# Nanobody variants against the Patellin-4 GOLD domain

The target was the GOLD domain of Patellin-4 from Arabidopsis thaliana.

Target sequence: NETVSEVVVKPGSSETIEIPAPETEGTLVWDIAVLGWEVNYKEEFVPTEEGAYTVIVQKVKKMGANEGPIRNSFKNSQAGKIVLTVDNVSGKKKKVLYRYRT

Starting nanobody, numbered sequentially along the chain: EVQLVESGGGLVQPGRSLTLSCAASGFTSGIDYTGWYRQAPGKQRELVAAILPNVPLYADSVKGRFTISRDNAKNSIYLQMNSLRPEDTALYYCAATEDGPNKLYWGQGTQVTVSS

Predicted complex (target, then binder):
């Protein structure tokens, strides 16, 4: 039973969604849907350790208006967080639904 | 084989209601995301309403008039459309994903025409 969260991305703005991975090993799974999409979207894993490199999970891509939800997973080998970035390059407010489990 | 079959479209007068149905079959995992999209002539397909997994979400243009629902026992997704307007005229598509692979399946569409 995973709680679904909502965030609003204003026109011309960018928002990030952070999914914590506090354990040194685990598997993170998430779903994200943007109403109408038309946004630039990427997924990264950002380790907690200073100096550790950010891992690109999904490089930035332009999502079309008729895209369905994105479901992805990441198996972390160090503590950090998954960072989902929604860059709303459209002239309309975008509603984002997401959920995750760790 | 996965299939989504829409029904319930038709010609109606402004202010009337329609219920669209989408029968889903062939999913080997559970159905996760479900949504209704529409495409009017000369326009891009747009998301009208979605459920992920049990929380409905609506486009601003239909909020308060349309209700999405889902009957997991029947593998069916519904769109109740009230207070229909001429600008709701479009081909309406059901879409869904399986639990697991990130693959979106589409139906063939059902036409809704709102006209006096």
């Amino acid at each position: 039973n995973e709680t679904v969260s909502e965030v609003v991305v204003k026109p011309g703005s960018s928002e990030t969604i952070e999914i914590p991975a506090p354990e040194t090993e685990g598997t993170l799974v998430w779903d994200i849907a943007v109403l109408g999409w038309e946004v630039n979207y990427k997924e990264e894993f950002v380790p907690t350790e200073e100096g550790a490199y950010t891992v690109i999970v999904q490089k930035v891509k332009k999502m079309g208006a008729n895209e369905g939800p994105i479901r992805n997973s990441f198996k972390n080998s160090q503590a950090g967080k998954i960072v989902l970035t929604v860059d709303n390059v459209s002239g309309k407010k975008k509603k984002v639904l997401y959920r995750y489990r760790t | 084989e996965v299939q989504l079959v829409e029904s319930g479209g038709g010609l109606v007068q402004p202010g009337r209601s329609l219920t669209l149905s989408c029968a889903a079959s062939g999913f080997t995992s559970g159905i996760d995301y479900t949504g209704w999209y529409r495409q009017a002539p000369g326009k891009q397909r747009e998301l009208v309403a979605a459920i992920l997994p049990n929380v409905p979400l609506y486009a601003d243009s239909v909020k308060g008039r349309f209700t999405i629902s889902r009957d997991n026992a029947k593998n069916s997704i519904y769109l109740q459309m009230n207070s229909l307007r001429p600008e709701d005229t479009a081909l309406y598509y059901c879409a869904a994903t399986e639990d697991g692979p990130n693959k979106l399946y589409w139906g063939q569409g059902t036409q809704v025409t709102v006209s006096s």

All structures and binding effects described here were predicted by a model, not measured in experiments.

## 1. N102K

N102K, in CDR3, left predicted binding unchanged from the starting design. The mutation replaced a neutral amide with a longer, positively charged side chain. Neither nanobody could be placed reliably on the target, so no contacts could be assigned, and the start remained the running best.

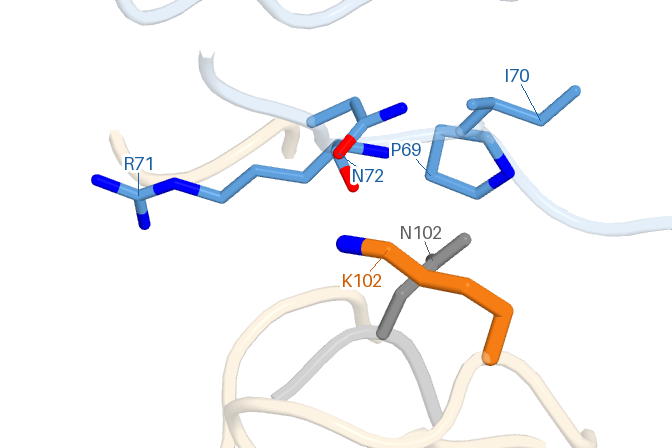
Binder mutation N102K, with the old side chain in gray, the new one in orange and target P69, I70, R71 and N72 in blue. Throughout, dashed lines are the polar contacts of just the one model drawn; the description keeps to bonds found in a majority of the models.

## 2. D32Q+G100Y

The candidate carrying D32Q+G100Y scored about level with the running best. It removed a negative charge from CDR1 and put an aromatic ring at a flexible CDR3 glycine, but its position on the target stayed uncertain.

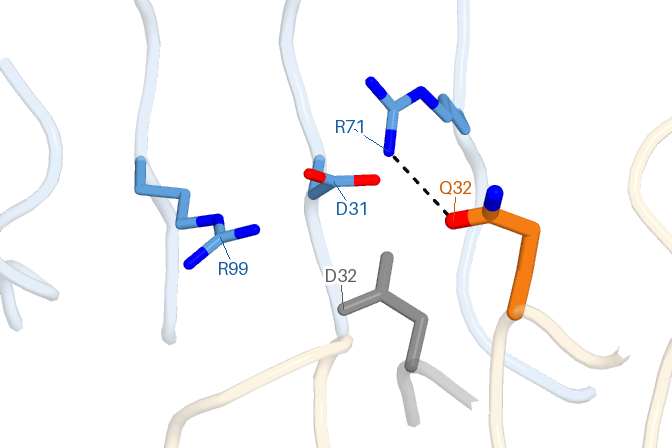
Binder mutation D32Q with target D31, R71 and R99.

## 3. Y33V

Y33V, in CDR1, reduced predicted binding. Exchanging tyrosine for a small, branched valine may have removed useful packing surface, although neither model was dependable enough to show this.

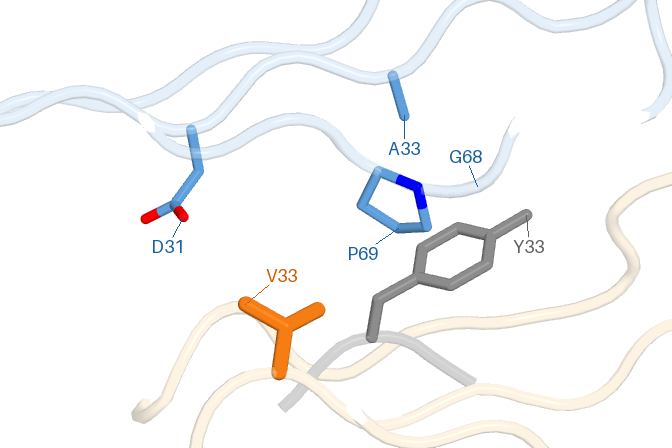
Binder mutation Y33V with target D31, A33, G68 and P69.

## 4. N102M

With N102M, predicted affinity was about the same. A flexible, nonpolar methionine did no more than lysine at this CDR3 position, and the binding mode remained unresolved.

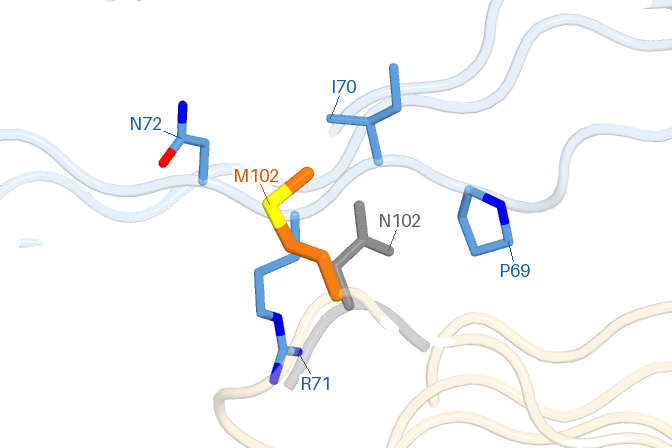
Binder mutation N102M with target P69, I70, R71 and N72.

## 5. V55I+L57F

V55I+L57F came out even with the running best in the prediction. Both mutations enlarged hydrophobic side chains in CDR2, but the added bulk did not produce a well-defined complex.

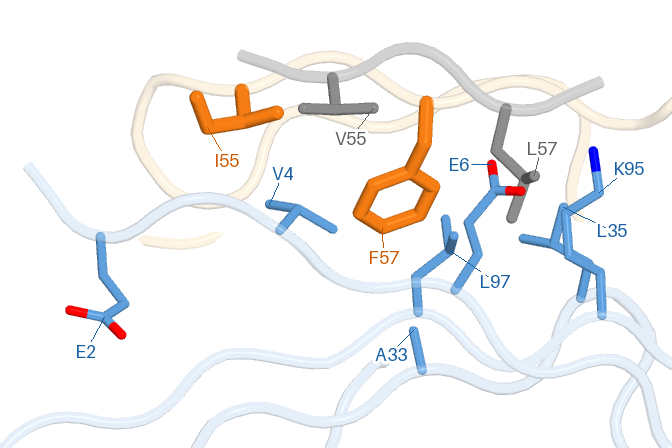
Binder mutations V55I+L57F with target residues including V4, L35, K95 and L97.

## 6. N102L

Predicted binding was unchanged by N102L, and the placement was again unreliable. Lysine, methionine and leucine had all matched asparagine, suggesting that this CDR3 side chain was not what limited the starting design.

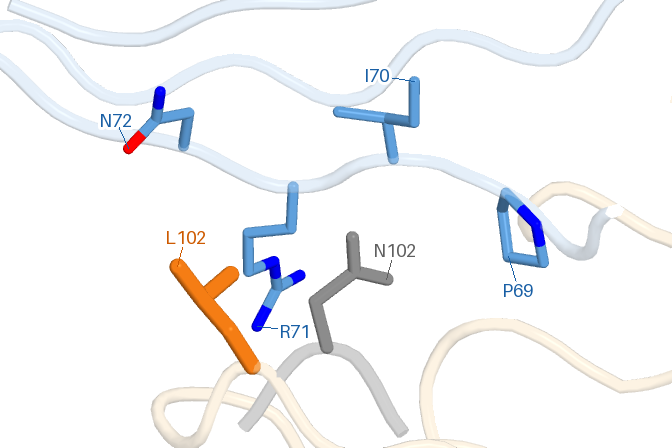
Binder mutation N102L with target P69, I70, R71 and N72.

## 7. G100Y

G100Y alone scored about the same as the running best. With or without D32Q, a tyrosine at this CDR3 position brought neither an evident benefit nor an interpretable interface.

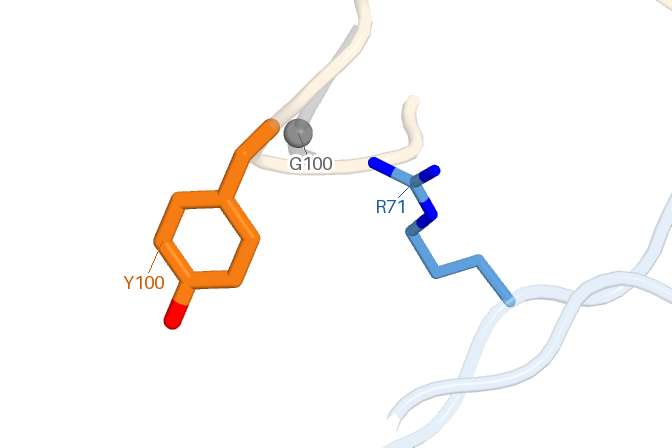
Binder mutation G100Y with target R71.

## 8. V55S+L104S

V55S+L104S made no appreciable difference to predicted affinity. Small, polar serines replaced hydrophobic residues in CDR2 and CDR3. Because the complex was uncertain before and after, the result said little about either position's role in a formed interface.

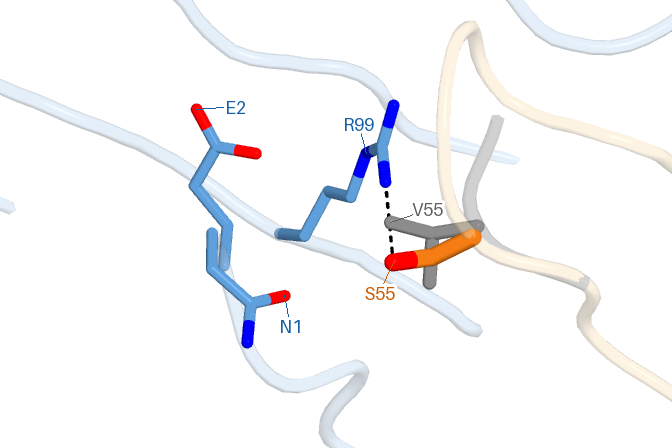
Binder mutation V55S with target N1, E2 and R99, the old binder overlaid on the new pose.

## 9. A59L

A59L, at the end of CDR2, left predicted binding where it was. The larger aliphatic side chain did not settle the nanobody into a clear orientation.

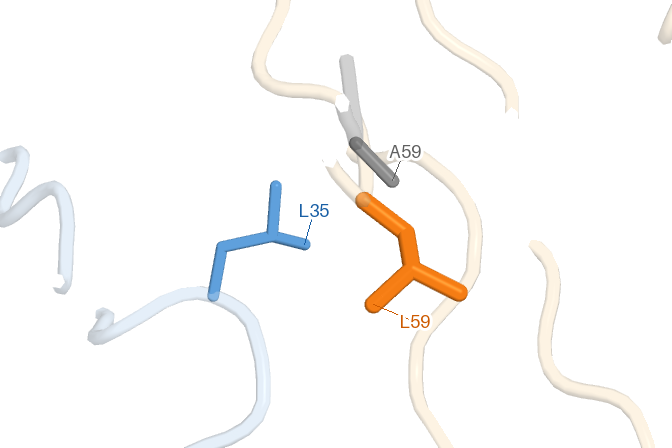
Binder mutation A59L with target L35.

## 10. L104H

L104H, in CDR3, came out behind in the prediction, and no trustworthy contacts were available to explain why. Serine had been tolerated here alongside V55S, so histidine's bulkier polar ring may have mattered more than the loss of leucine. The start was still the running best.

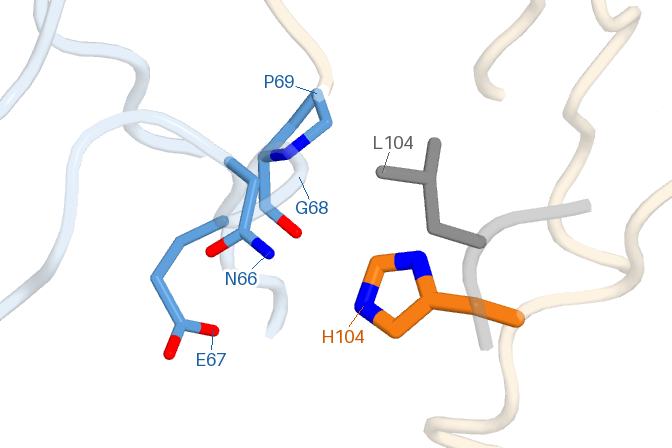
Binder mutation L104H with target N66, E67, G68 and P69.

## 11. L52F+T97K

Predicted affinity was far higher with L52F+T97K, and this candidate became the running best. The previously uncertain complex now had a defined interface. In CDR2, binder F52 lay against target D31, A33 and L97, all in strands, and the loop residue P69. In CDR3, binder K97 also met target P69.

A flat phenyl ring plausibly covered this largely nonpolar patch better than leucine, while lysine's methylene groups could reach further toward the proline than threonine. The mutations arrived together, so neither could be credited alone.

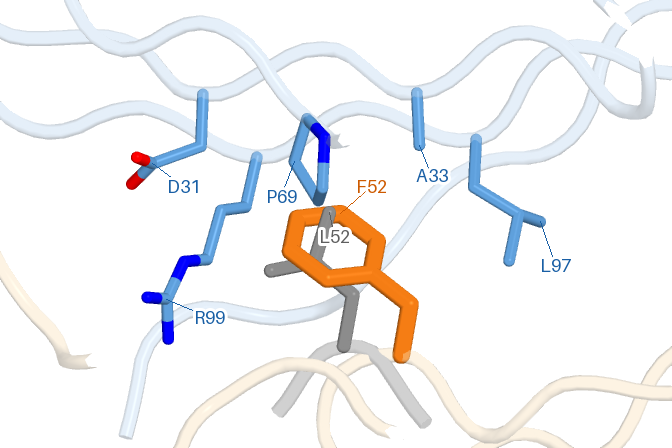
Binder mutation L52F with target D31, A33, P69, L97 and R99.

## 12. K97R

K97R scored level with the running best, and lysine was retained. The arginine kept the contact with target P69 and added a salt bridge to target D31, but sat close to the positive charges of target R71 and R99.

Elsewhere, binder D32 gained a salt bridge to target R71, and binder Y37 gained packing against target N66 and a hydrogen bond to the backbone of target E67. However, binder D99 lost its salt bridge to target R99, and binder L57 and N102 separated from target L35 and I70, respectively. The gains and losses appeared to cancel.

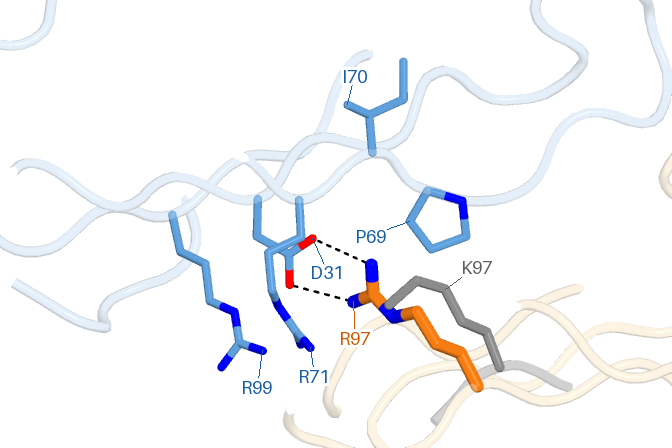
Binder mutation K97R with target D31, P69, I70, R71 and R99.

## 13. T34V

T34V slightly improved predicted binding and was carried forward. Neither residue at this CDR1 position touched the target consistently, so contacts did not explain the gain. Valine resembles threonine in shape but has a methyl in place of the hydroxyl, which may have suited the nanobody's internal packing.

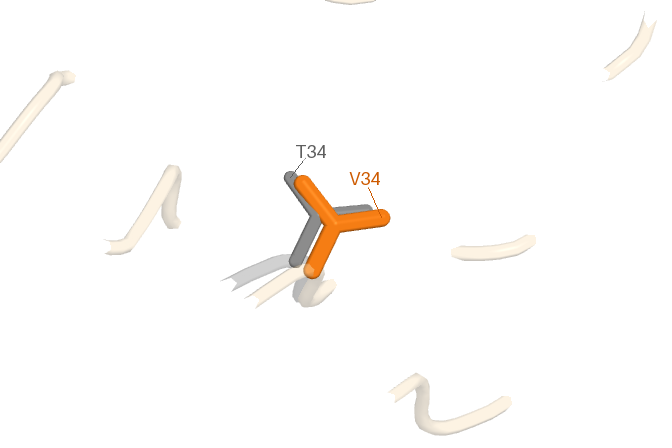
Binder mutation T34V, with no target residue near enough to be drawn.

## 14. P101T

The P101T candidate scored below the running best and was dropped. Neither side chain at this CDR3 position made lasting contact with the target, yet the interface shifted. Binder F52 gained contact with target I32, and binder P53 with target R99. The salt bridge from binder D99 to target R99 disappeared, as did the packing of binder L57 against target K95 and binder W106 against target N66. Proline's restricted backbone may have helped hold CDR3 in a favorable shape.

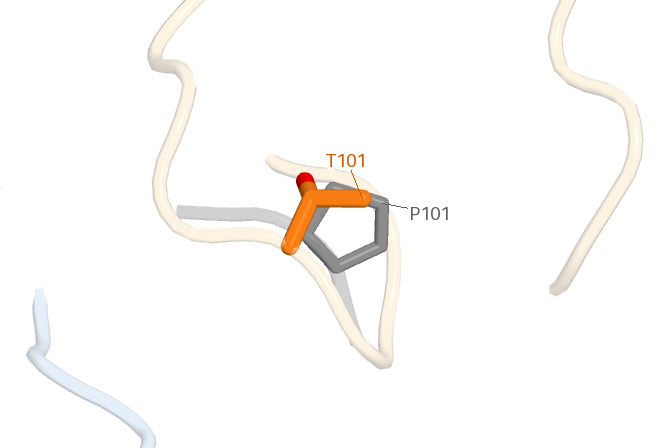
Binder mutation P101T, with no target residue near enough to be drawn.

## 15. P53V

P53V came out ahead in the prediction and joined the running best. In CDR2, proline had touched only target V4, whereas valine reached both V4 and R99. Binder F52 also gained contact with target V4, and the framework engaged target N66 through packing by binder Y37 and a backbone hydrogen bond from binder R45. A branched nonpolar side chain on a less constrained backbone may have let the nanobody sit more closely.

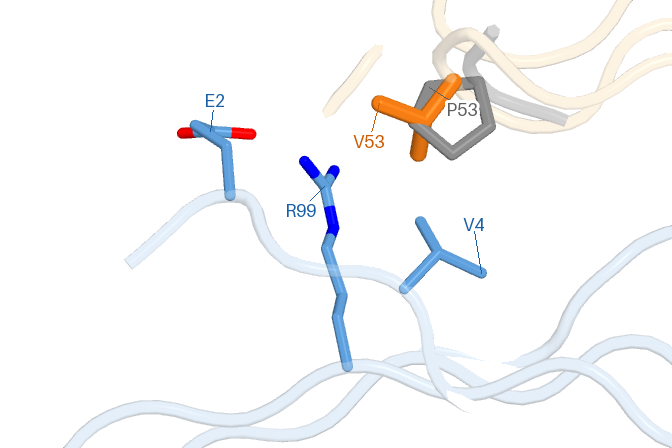
Binder mutation P53V with target E2, V4 and R99.

## 16. F52W+K97F

F52W+K97F gave far lower predicted affinity and was not kept. Binder W52 retained all of phenylalanine's partners and added target I32, while binder F97 still rested on target P69. An unfavorable approach between binder D32 and target D31 was relieved, but binder R45 lost its backbone hydrogen bond to target N66, and binder V55 lost contact with target L97.

These changes only partly explained so large a drop. Two bulkier rings around target P69 may have crowded the site, or lysine's charge may have been useful. Neither mutation was tested separately.

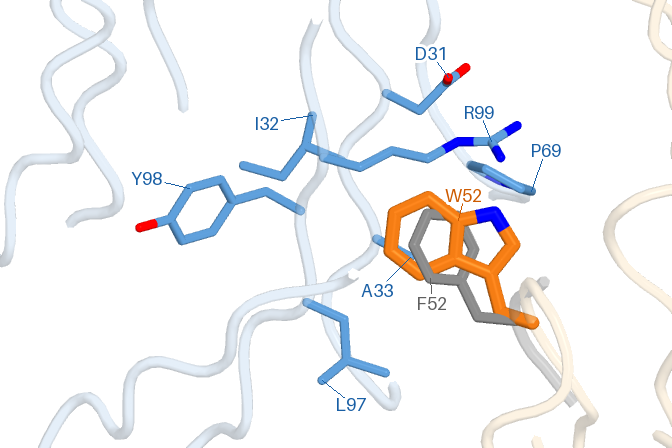
Binder mutation F52W with target residues including D31, I32, A33, P69 and L97.

## 17. G100E

Predicted binding was reduced by G100E, so glycine stayed. Despite its complementary charge, glutamate only grazed target R71, as glycine had, and formed no salt bridge. Binder F52 gained contact with target I32, but binder L57 and N102 parted from target L35 and I70, respectively, and binder R45 lost its backbone hydrogen bond to target N66. Since tyrosine had been tolerated here in the starting design, the cost may have reflected an extra charge beside binder D99, or a need for glycine that arose only once the interface had formed.

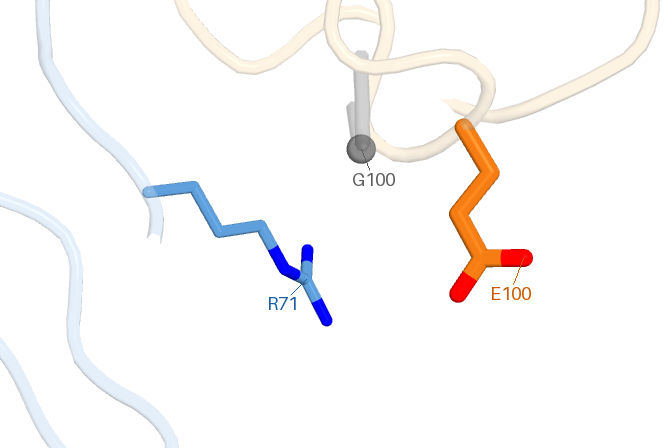
Binder mutation G100E with target R71.

## The final design and what the predictions favor

The overall best design carried T34V+L52F+P53V+T97K. It scored far above the start and had a confidently predicted interface.

Final sequence: EVQLVESGGGLVQPGRSLTLSCAASGFTSGIDYVGWYRQAPGKQRELVAAIFVNVPLYADSVKGRFTISRDNAKNSIYLQMNSLRPEDTALYYCAAKEDGPNKLYWGQGTQVTVSS

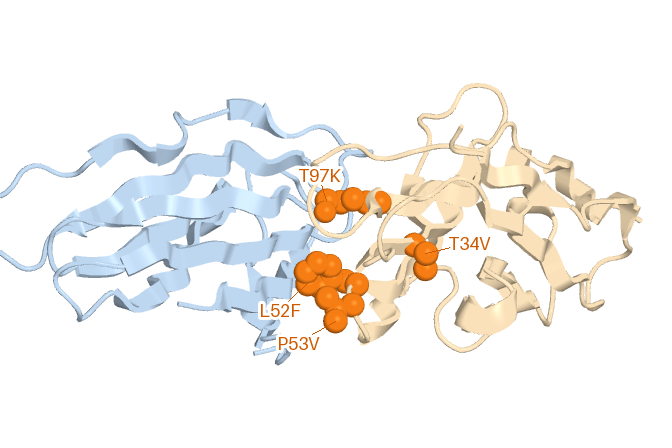
The final complex, with the target in pale blue, the binder in pale orange and side chains that differ from the start as orange spheres.

The predictions favor a hydrophobic CDR2 over target V4, A33, L35, P69 and L97. Binder F52 is at its center, flanked by aliphatic V53, V55 and L57 and by framework L47. Phenylalanine at binder position 52 is favored together with a long, basic residue at 97, either lysine or arginine. In the final model, binder K97 and the aromatic Y33 both rest on target P69.

Polar contacts surround this patch. Acidic binder D99 pairs with target R71 and R99, and binder D32 with target R99, while binder N102 hydrogen-bonds to the backbone of target R71. Binder Y37, R45 and W106 gather around target N66, and binder L104 covers target G68. These roles rest mainly on the modelled structure, which also retains like-charge pairs between binder D32 and target D31 and between binder K63 and target K95.

At binder positions with little or no target contact, the predictions favor G100, P101 and, slightly, V34. They disfavor tryptophan at 52 combined with phenylalanine at 97, glutamate at 100 and threonine at 101. Valine at 33 and histidine at 104 are also disfavored, although both were tested only in the starting design, whose interface was uncertain.